Engineer: The target is a DUF7673 domain-containing protein from Pseudomonadota: MQPQRRPLIRALAFDEVGAAIGRLVDVASSDTGQAARVADFLLAWWNGDDNGHFPILHLSNCDAIISEDMLIVMAWLAQEPAIYPDAWGYRDAMVDLVGRWRLR

The starting nanobody is: EVQLVESGGGVVQPGGSLRLSCAASGFTSRGGLMYWYRQAAGIERELIASINSYGKPEYVDSVKGRFTISRDNSENTMYLQMNSLRAEDTGLYYCARVGVDYRGPGPSDIKVYLYWGQGTLVTVSS

A model of the two together, with the target as the first chain:
């Protein structure tokens, strides 16, 4: 009998992911040195075709607590049907980030 | 039809004050990042202030402490209070606003654009 391979990614609550997105939105809306990289992450998820992509190596260029929130989002997406920040009520925040980082 | 109309420009002495308004109409949402730009003669437009959907303002260093941006979402209007005006503040002041075009239900169907007003002239001279 072959052992069944366990998932490596922990279960995540919907509200836990929503909190992680909110913290990422706060960083992306700030004037900190990593705000642009966090905006790239969120917009690549929301609509990368229009707004660009997130180079994976940028995970090493963010504070560890910020990269952890990105990993929480990616862990949700690896385990659940693909949905967008809109599902947590962040659509207007994404539109504002496009304005801030793509239309200036 | 989407429209942005600036008003409140004029001639003022150095040290004086002006209050600019930007009235928006035809936008499908009340939110969206809004901006003030200015353009001196022969120079490219420069961003001077912005305000997001929730009222959080940001300023460039040259106007911090002198200019205050605000918005009234119930009236679809943005304002720029300009105090302690200087000769280098002279220029054509434009408002701009992020707008959306919903072409379908998902984010790839949401198109985000920047819309511009015609400008209002501010002259600071003695």
């Amino acid at each position: 009998m072959q052992p069944q391979r366990r998932p490596l990614i922990r279960a995540l609550a919907f509200d836990e992911v929503g909190a992680a997105i909110g913290r990422l939105v706060d960083v992306a809306s700030s004037d900190t040195g990593q705000a642009a990289r966090v905006a790239d992450f969120l917009l690549a998820w929301w609509n990368g075709d229009d707004n660009g992509h997130f180079p994976i190596l940028h995970l090493s260029n963010c504070d560890a607590i910020i990269s952890e929130d990105m990993l929480i989002v990616m862990a949700w997406l690896a385990q659940e049907p693909a949905i967008y920040p809109d599902a947590w009520g962040y659509r207007d925040a994404m539109v504002d980030l496009v304005g801030r980082w793509r239309l200036r | 039809e989407v429209q942005l109309v600036e008003s409140g420009g004029g001639v003022v002495q150095p040290g004086g004050s002006l209050r600019l308004s930007c009235a928006a109409s035809g936008f499908t949402s009340r939110g969206g990042l809004m901006y003030w730009y200015r353009q001196a003669a022969g120079i490219e437009r420069e961003l001077i202030a912005s305000i997001n959907s929730y009222g959080k303002p940001e300023y460039v260093d040259s106007v911090k402490g002198r200019f205050t941006i605000s918005r009234d979402n119930s009236e679809n209007t943005m304002y720029l209070q300009m105090n302690s005006l200087r000769a280098e503040d002279t220029g054509l002041y434009y408002c701009a606003r992020v707008g959306v075009d919903y072409r379908g239900p998902g984010p790839s169907d949401i198109k985000v654009y920047l819309y511009w007003g015609q400008g209002t002239l501010v002259t600071v001279s003695s």

Analyst: All structures and binding effects here are computed predictions, not measurements.

Engineer: With each chain numbered sequentially, do the binder substitutions S50D and P107M damage binding?

Analyst: They do; predicted binding suffers. Originally, CDR2 Ser50 hydrogen-bonds to target Arg104, while CDR3 Pro107 rests against target Trp46 and Tyr84. The mutant cannot be placed reliably, so contacts cannot assign blame. The starting sequence remains the working design.

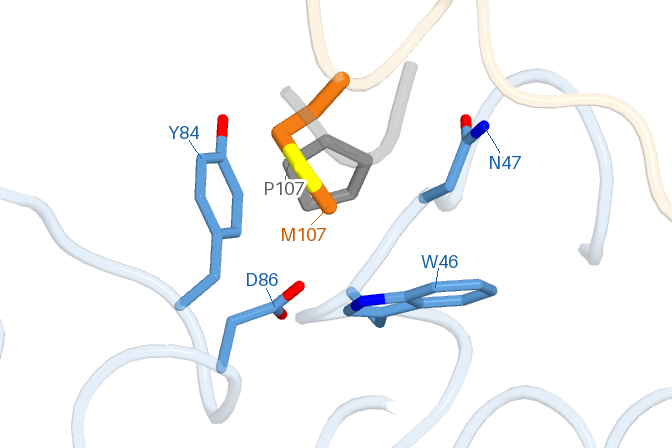
P107M near target Trp46, Asn47 and Tyr84, with the old side chain gray, the new one orange and target residues blue. These views use one predicted model apiece and draw its polar contacts as dashes; the text goes by what most predictions agree on, which may be fewer bonds.

Engineer: Tell me plainly whether N52Y with G106D helps or harms.

Analyst: It helps in the model, and both are kept. Asn52 only grazes target Asp96, whereas Tyr52 lies against target Ser29, Asp96 and Arg100, hydrogen-bonding to the last. CDR3 Asp106 brushes target Tyr84, where glycine has no lasting contact. The broad aromatic ring plausibly contributes, but neither substitution is isolated.

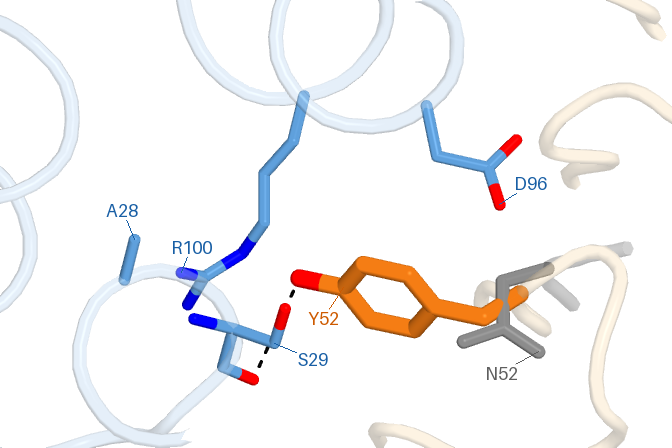
N52Y beside target Ser29, Asp96 and Arg100.

Engineer: Label V112L as gain, loss or neutral.

Analyst: A predicted gain, carried forward. In CDR3, valine touches target Val98 and Leu103; leucine touches target Trp46, Val95 and Val98. The longer side chain probably fills this hydrophobic patch better.

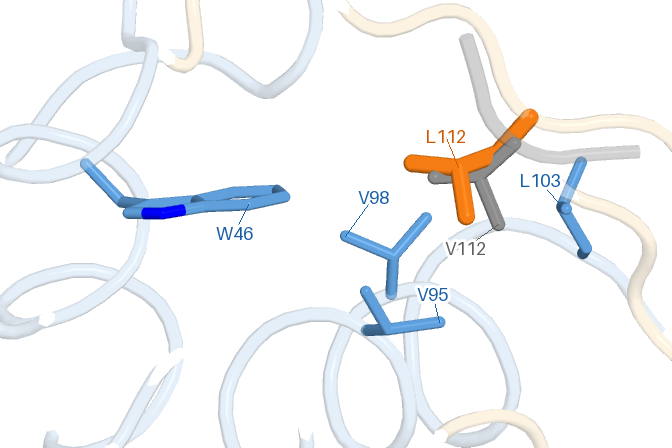
V112L among target Trp46, Val95, Val98 and Leu103.

Engineer: Assess whether E58D damages binding.

Analyst: It does; modelled binding declines, so Glu58 stays. This CDR2 glutamate lies along target Arg100 and forms a salt bridge with it. The shorter aspartate pairs with target Arg104 instead, apparently a poorer arrangement. Both sit near the target's negatively charged Asp31.

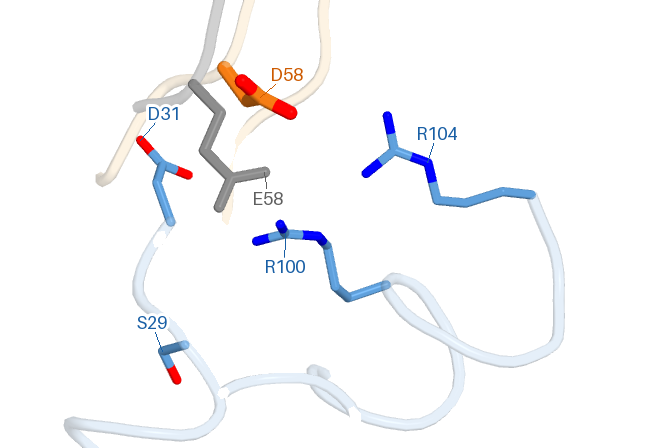
E58D with target Asp31, Arg100 and Arg104.

Engineer: Does K56D help or harm?

Analyst: It harms predicted binding greatly and is dropped. CDR2 Lys56 donates a hydrogen bond to the backbone of target Ser29, which an aspartate side chain cannot do. That may matter, though the mutant yields no trustworthy structure.

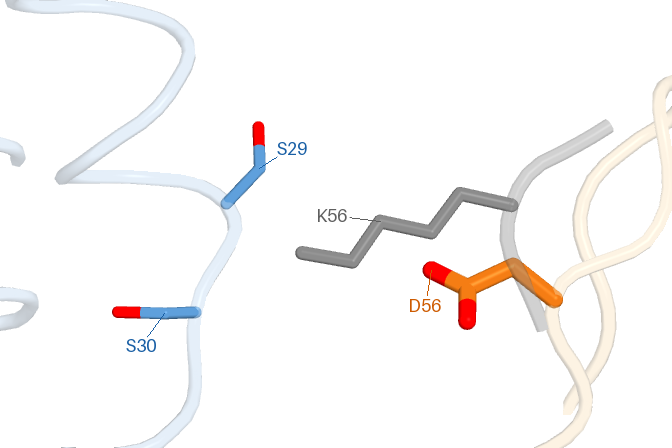
K56D near target Ser29 and Ser30.

Engineer: Is S108H a gain, a loss or neutral?

Analyst: A large computed loss, so serine stays. Ser108 skims target Asn47; histidine meets target Tyr84 and hydrogen-bonds to Asp86. Other new contacts appear, but binder Val100, Pro105 and Pro107 lose theirs with target Val95, Arg91 and Trp46, respectively. The added contacts seem to cost CDR3 its fit.

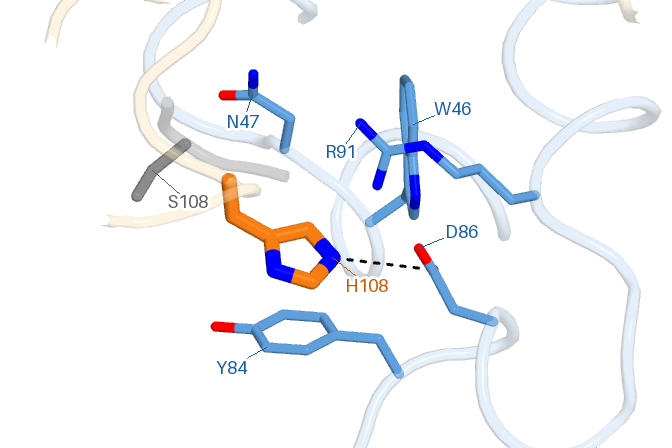
S108H near target Asn47, Tyr84 and Asp86.

Engineer: Do Y35F and S108R together damage binding?

Analyst: They do; predicted binding falls sharply, and neither is kept. Lacking the hydroxyl, CDR1 Phe35 loses tyrosine's hydrogen bonds to the target backbone at Gly99 and Leu103. Arg108 reaches target Trp46 and Tyr84, but binder Pro105 again loses its bond to target Arg91. Either substitution could be responsible.

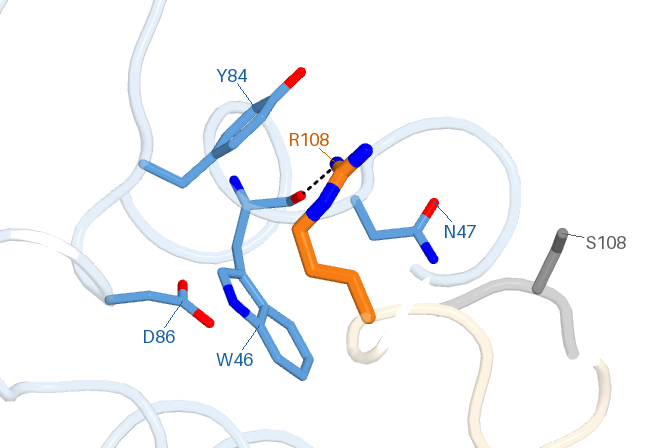
S108R near target Trp46, Asn47 and Tyr84, with the old binder overlaid on the new pose.

Engineer: Tell me whether D106N helps or harms.

Analyst: Neither, really, by prediction. Both residues just graze target Tyr84, suggesting the charge matters little. The working design keeps Asp106.

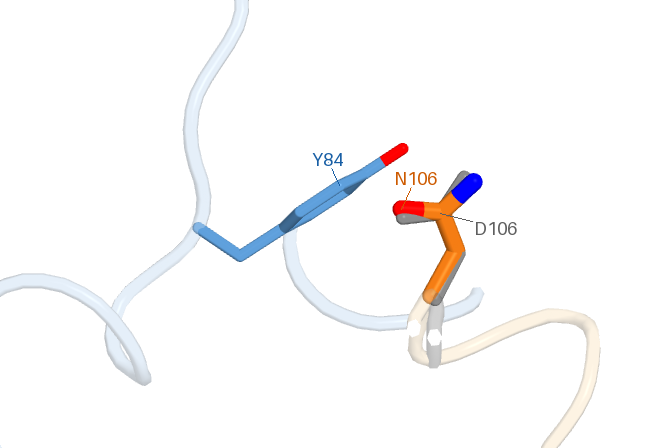
D106N beside target Tyr84.

Engineer: How would you label Y52N with S108G?

Analyst: A large predicted loss; both are discarded. Asn52 gives up the ring's contacts with target Ser29, Asp96 and Arg100. Gly108 skims target Asn47 as serine does, but might loosen the loop, so the effects cannot be separated.

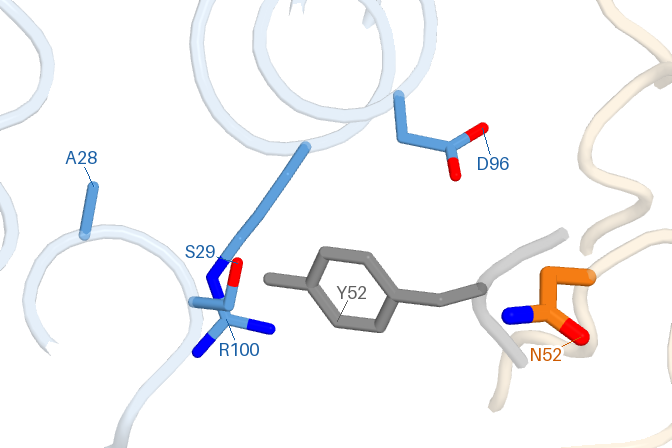
Y52N beside target Ser29, Asp96 and Arg100.

Engineer: Assess whether L33F with Y52F damages binding.

Analyst: It does; computed binding suffers, and the pair is dropped. CDR1 Phe33 adds contact with target Gly99 but loses leucine's backbone hydrogen bond to target Asp96. Of tyrosine's target partners, Phe52 keeps only Arg100. Extra bulk at 33 or the missing hydroxyl at 52 may shift these loops.

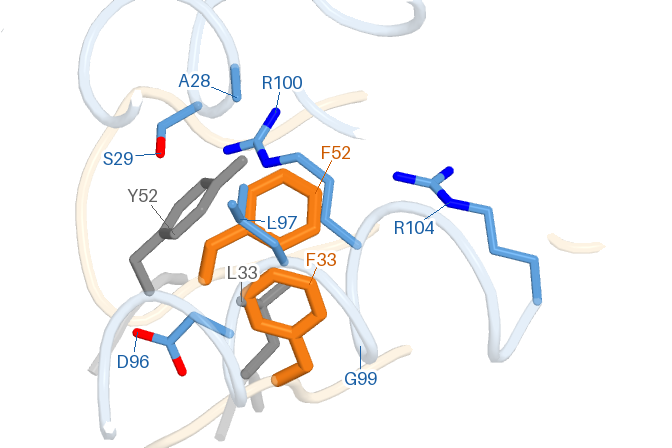
L33F and Y52F near target Ser29, Asp96, Gly99 and Arg100.

Engineer: Does E58Q with Y113R help or harm?

Analyst: It harms modelled binding severely, so neither stays. Gln58 trades the salt bridge to target Arg100 for hydrogen bonds to target Asp31 and Arg100. CDR3 position 113 hardly reaches target Leu103 either way. The lost charge is a plausible cause, but Arg113 may contribute.

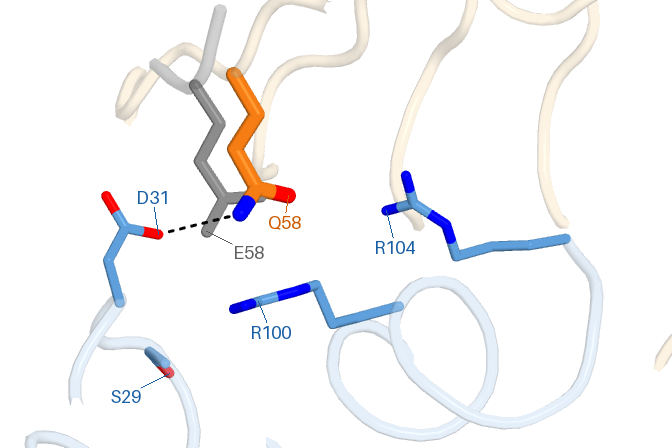
E58Q with target Asp31 and Arg100.

Engineer: Gain, loss or neutral for V98L?

Analyst: A predicted loss, so the binder keeps Val98. This CDR3 valine touches target Leu103; leucine meets target Val95 and Gly99 instead. Binder Gly31 and Gly32 lose backbone hydrogen bonds, suggesting the added bulk nudges CDR1.

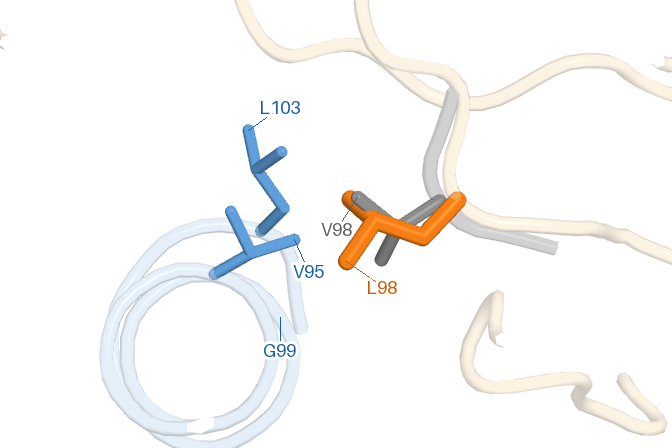
V98L among target Val95, Gly99 and Leu103.

Engineer: Does K111Y damage binding?

Analyst: It does; expected binding weakens, and lysine stays. CDR3 Lys111 forms a salt bridge with target Asp50, while tyrosine finds no stable partner. Losing that charge pair is the likely reason.

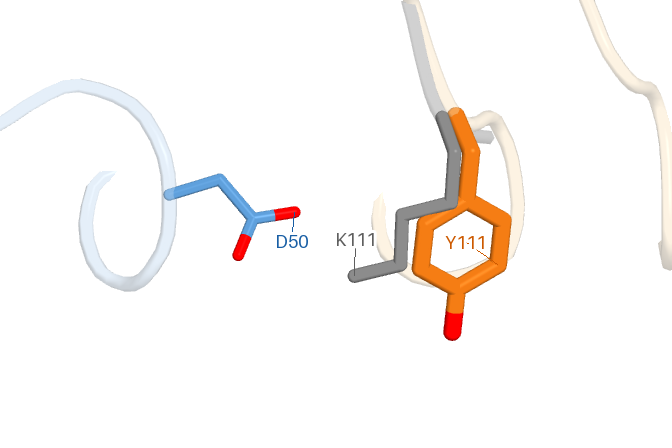
K111Y beside target Asp50.

Engineer: Tell me plainly whether L33P with E58D helps or harms.

Analyst: It helps predicted binding, and both enter the working design. Proline gives up leucine's backbone hydrogen bond to target Asp96 but sits against that residue and Gly99. Asp58 now pairs with target Arg100 and avoids target Asp31. Binder Leu47 and Tyr52 engage target Arg104, and binder Tyr54 reaches target Val25. Since E58D alone fares worse, proline appears to make the difference, perhaps by reshaping CDR1 and repositioning its neighbors.

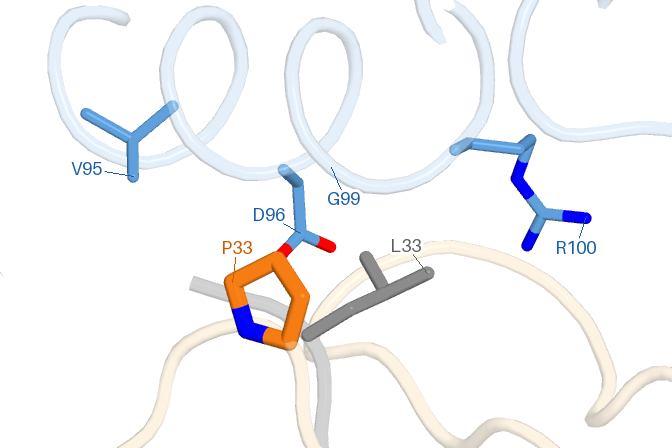
L33P beside target Asp96, Gly99 and Arg100.

Engineer: Label the mutant carrying Y52D and K56Q.

Analyst: A computed loss, not retained. Asp52 surrenders tyrosine's contacts with target Arg100 and Arg104 and places a negative charge beside target Asp96, probably causing repulsion. Gln56 also loses the backbone hydrogen bond that Lys56 now makes to target Arg100, so both may contribute.

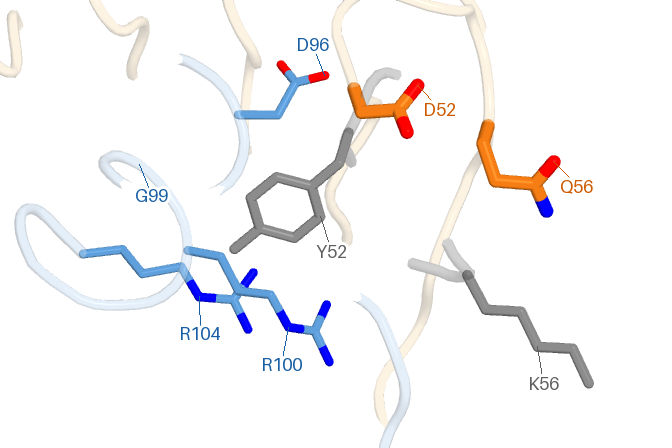
Y52D and K56Q near target Asp96, Arg100 and Arg104.

Engineer: Do P107I and K111N damage binding?

Analyst: They do; predicted binding suffers, and neither is kept. Ile107 touches target Asp86, abandoning proline's contacts with target Trp46, Asn47 and Tyr84. Asn111 loses the salt bridge to target Asp50. Either loss could explain the result.

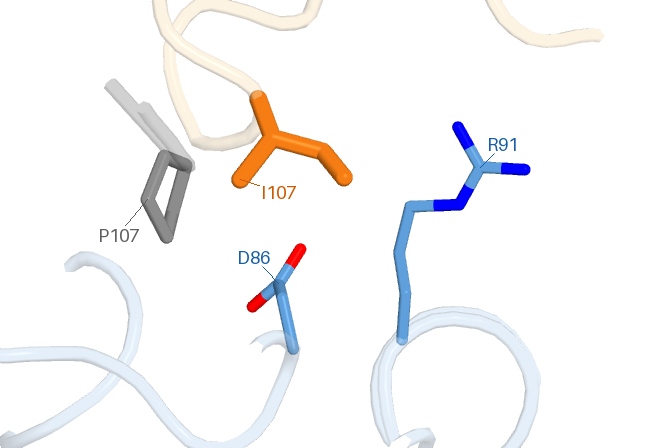
P107I near target Asp86 and Arg91, with the old binder overlaid on the new pose.

Engineer: Which design is best overall?

Analyst: The one carrying L33P, N52Y, E58D, G106D and V112L. It is predicted to bind far better than the start, with a confidently modelled interface: EVQLVESGGGVVQPGGSLRLSCAASGFTSRGGPMYWYRQAAGIERELIASIYSYGKPDYVDSVKGRFTISRDNSENTMYLQMNSLRAEDTGLYYCARVGVDYRGPDPSDIKLYLYWGQGTLVTVSS

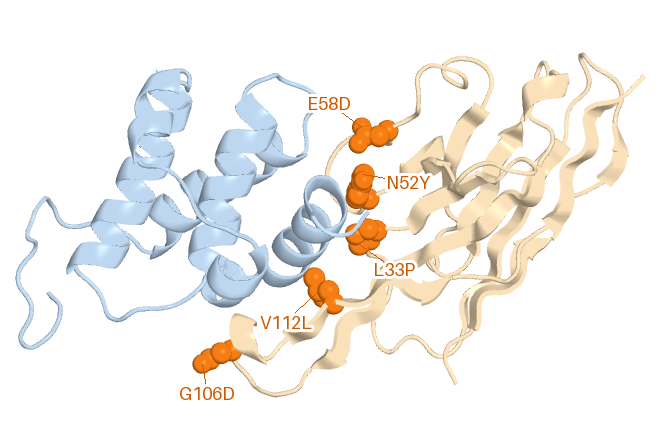
The final complex, with the target pale blue, the binder pale orange and side chains that differ from the start as orange spheres.

Engineer: What does this target want from a binder?

Analyst: The predictions favor a closely fitted, nonpolar CDR3 surface: Pro107 and Ile110 around target Trp46, leucine at 112 against target Val95 and Val98, and the binder's Val98 and Leu114 against target Leu103. Around the target's Asp96 to Arg104 stretch, they favor binder Pro33, Tyr35 bonding to the backbone, and tyrosines at 52 and 54. They also favor two charge pairs: Lys111 with target Asp50, and an acid at 58 with target Arg100, where aspartate is preferred only alongside Pro33.

They argue against aspartate at binder position 56, extra bulk at 98 and replacing Ser108, even when that adds contacts. Less certainly, because those substitutions come in pairs, they discourage removing Tyr35, Tyr52, Pro107 or the charge at 58.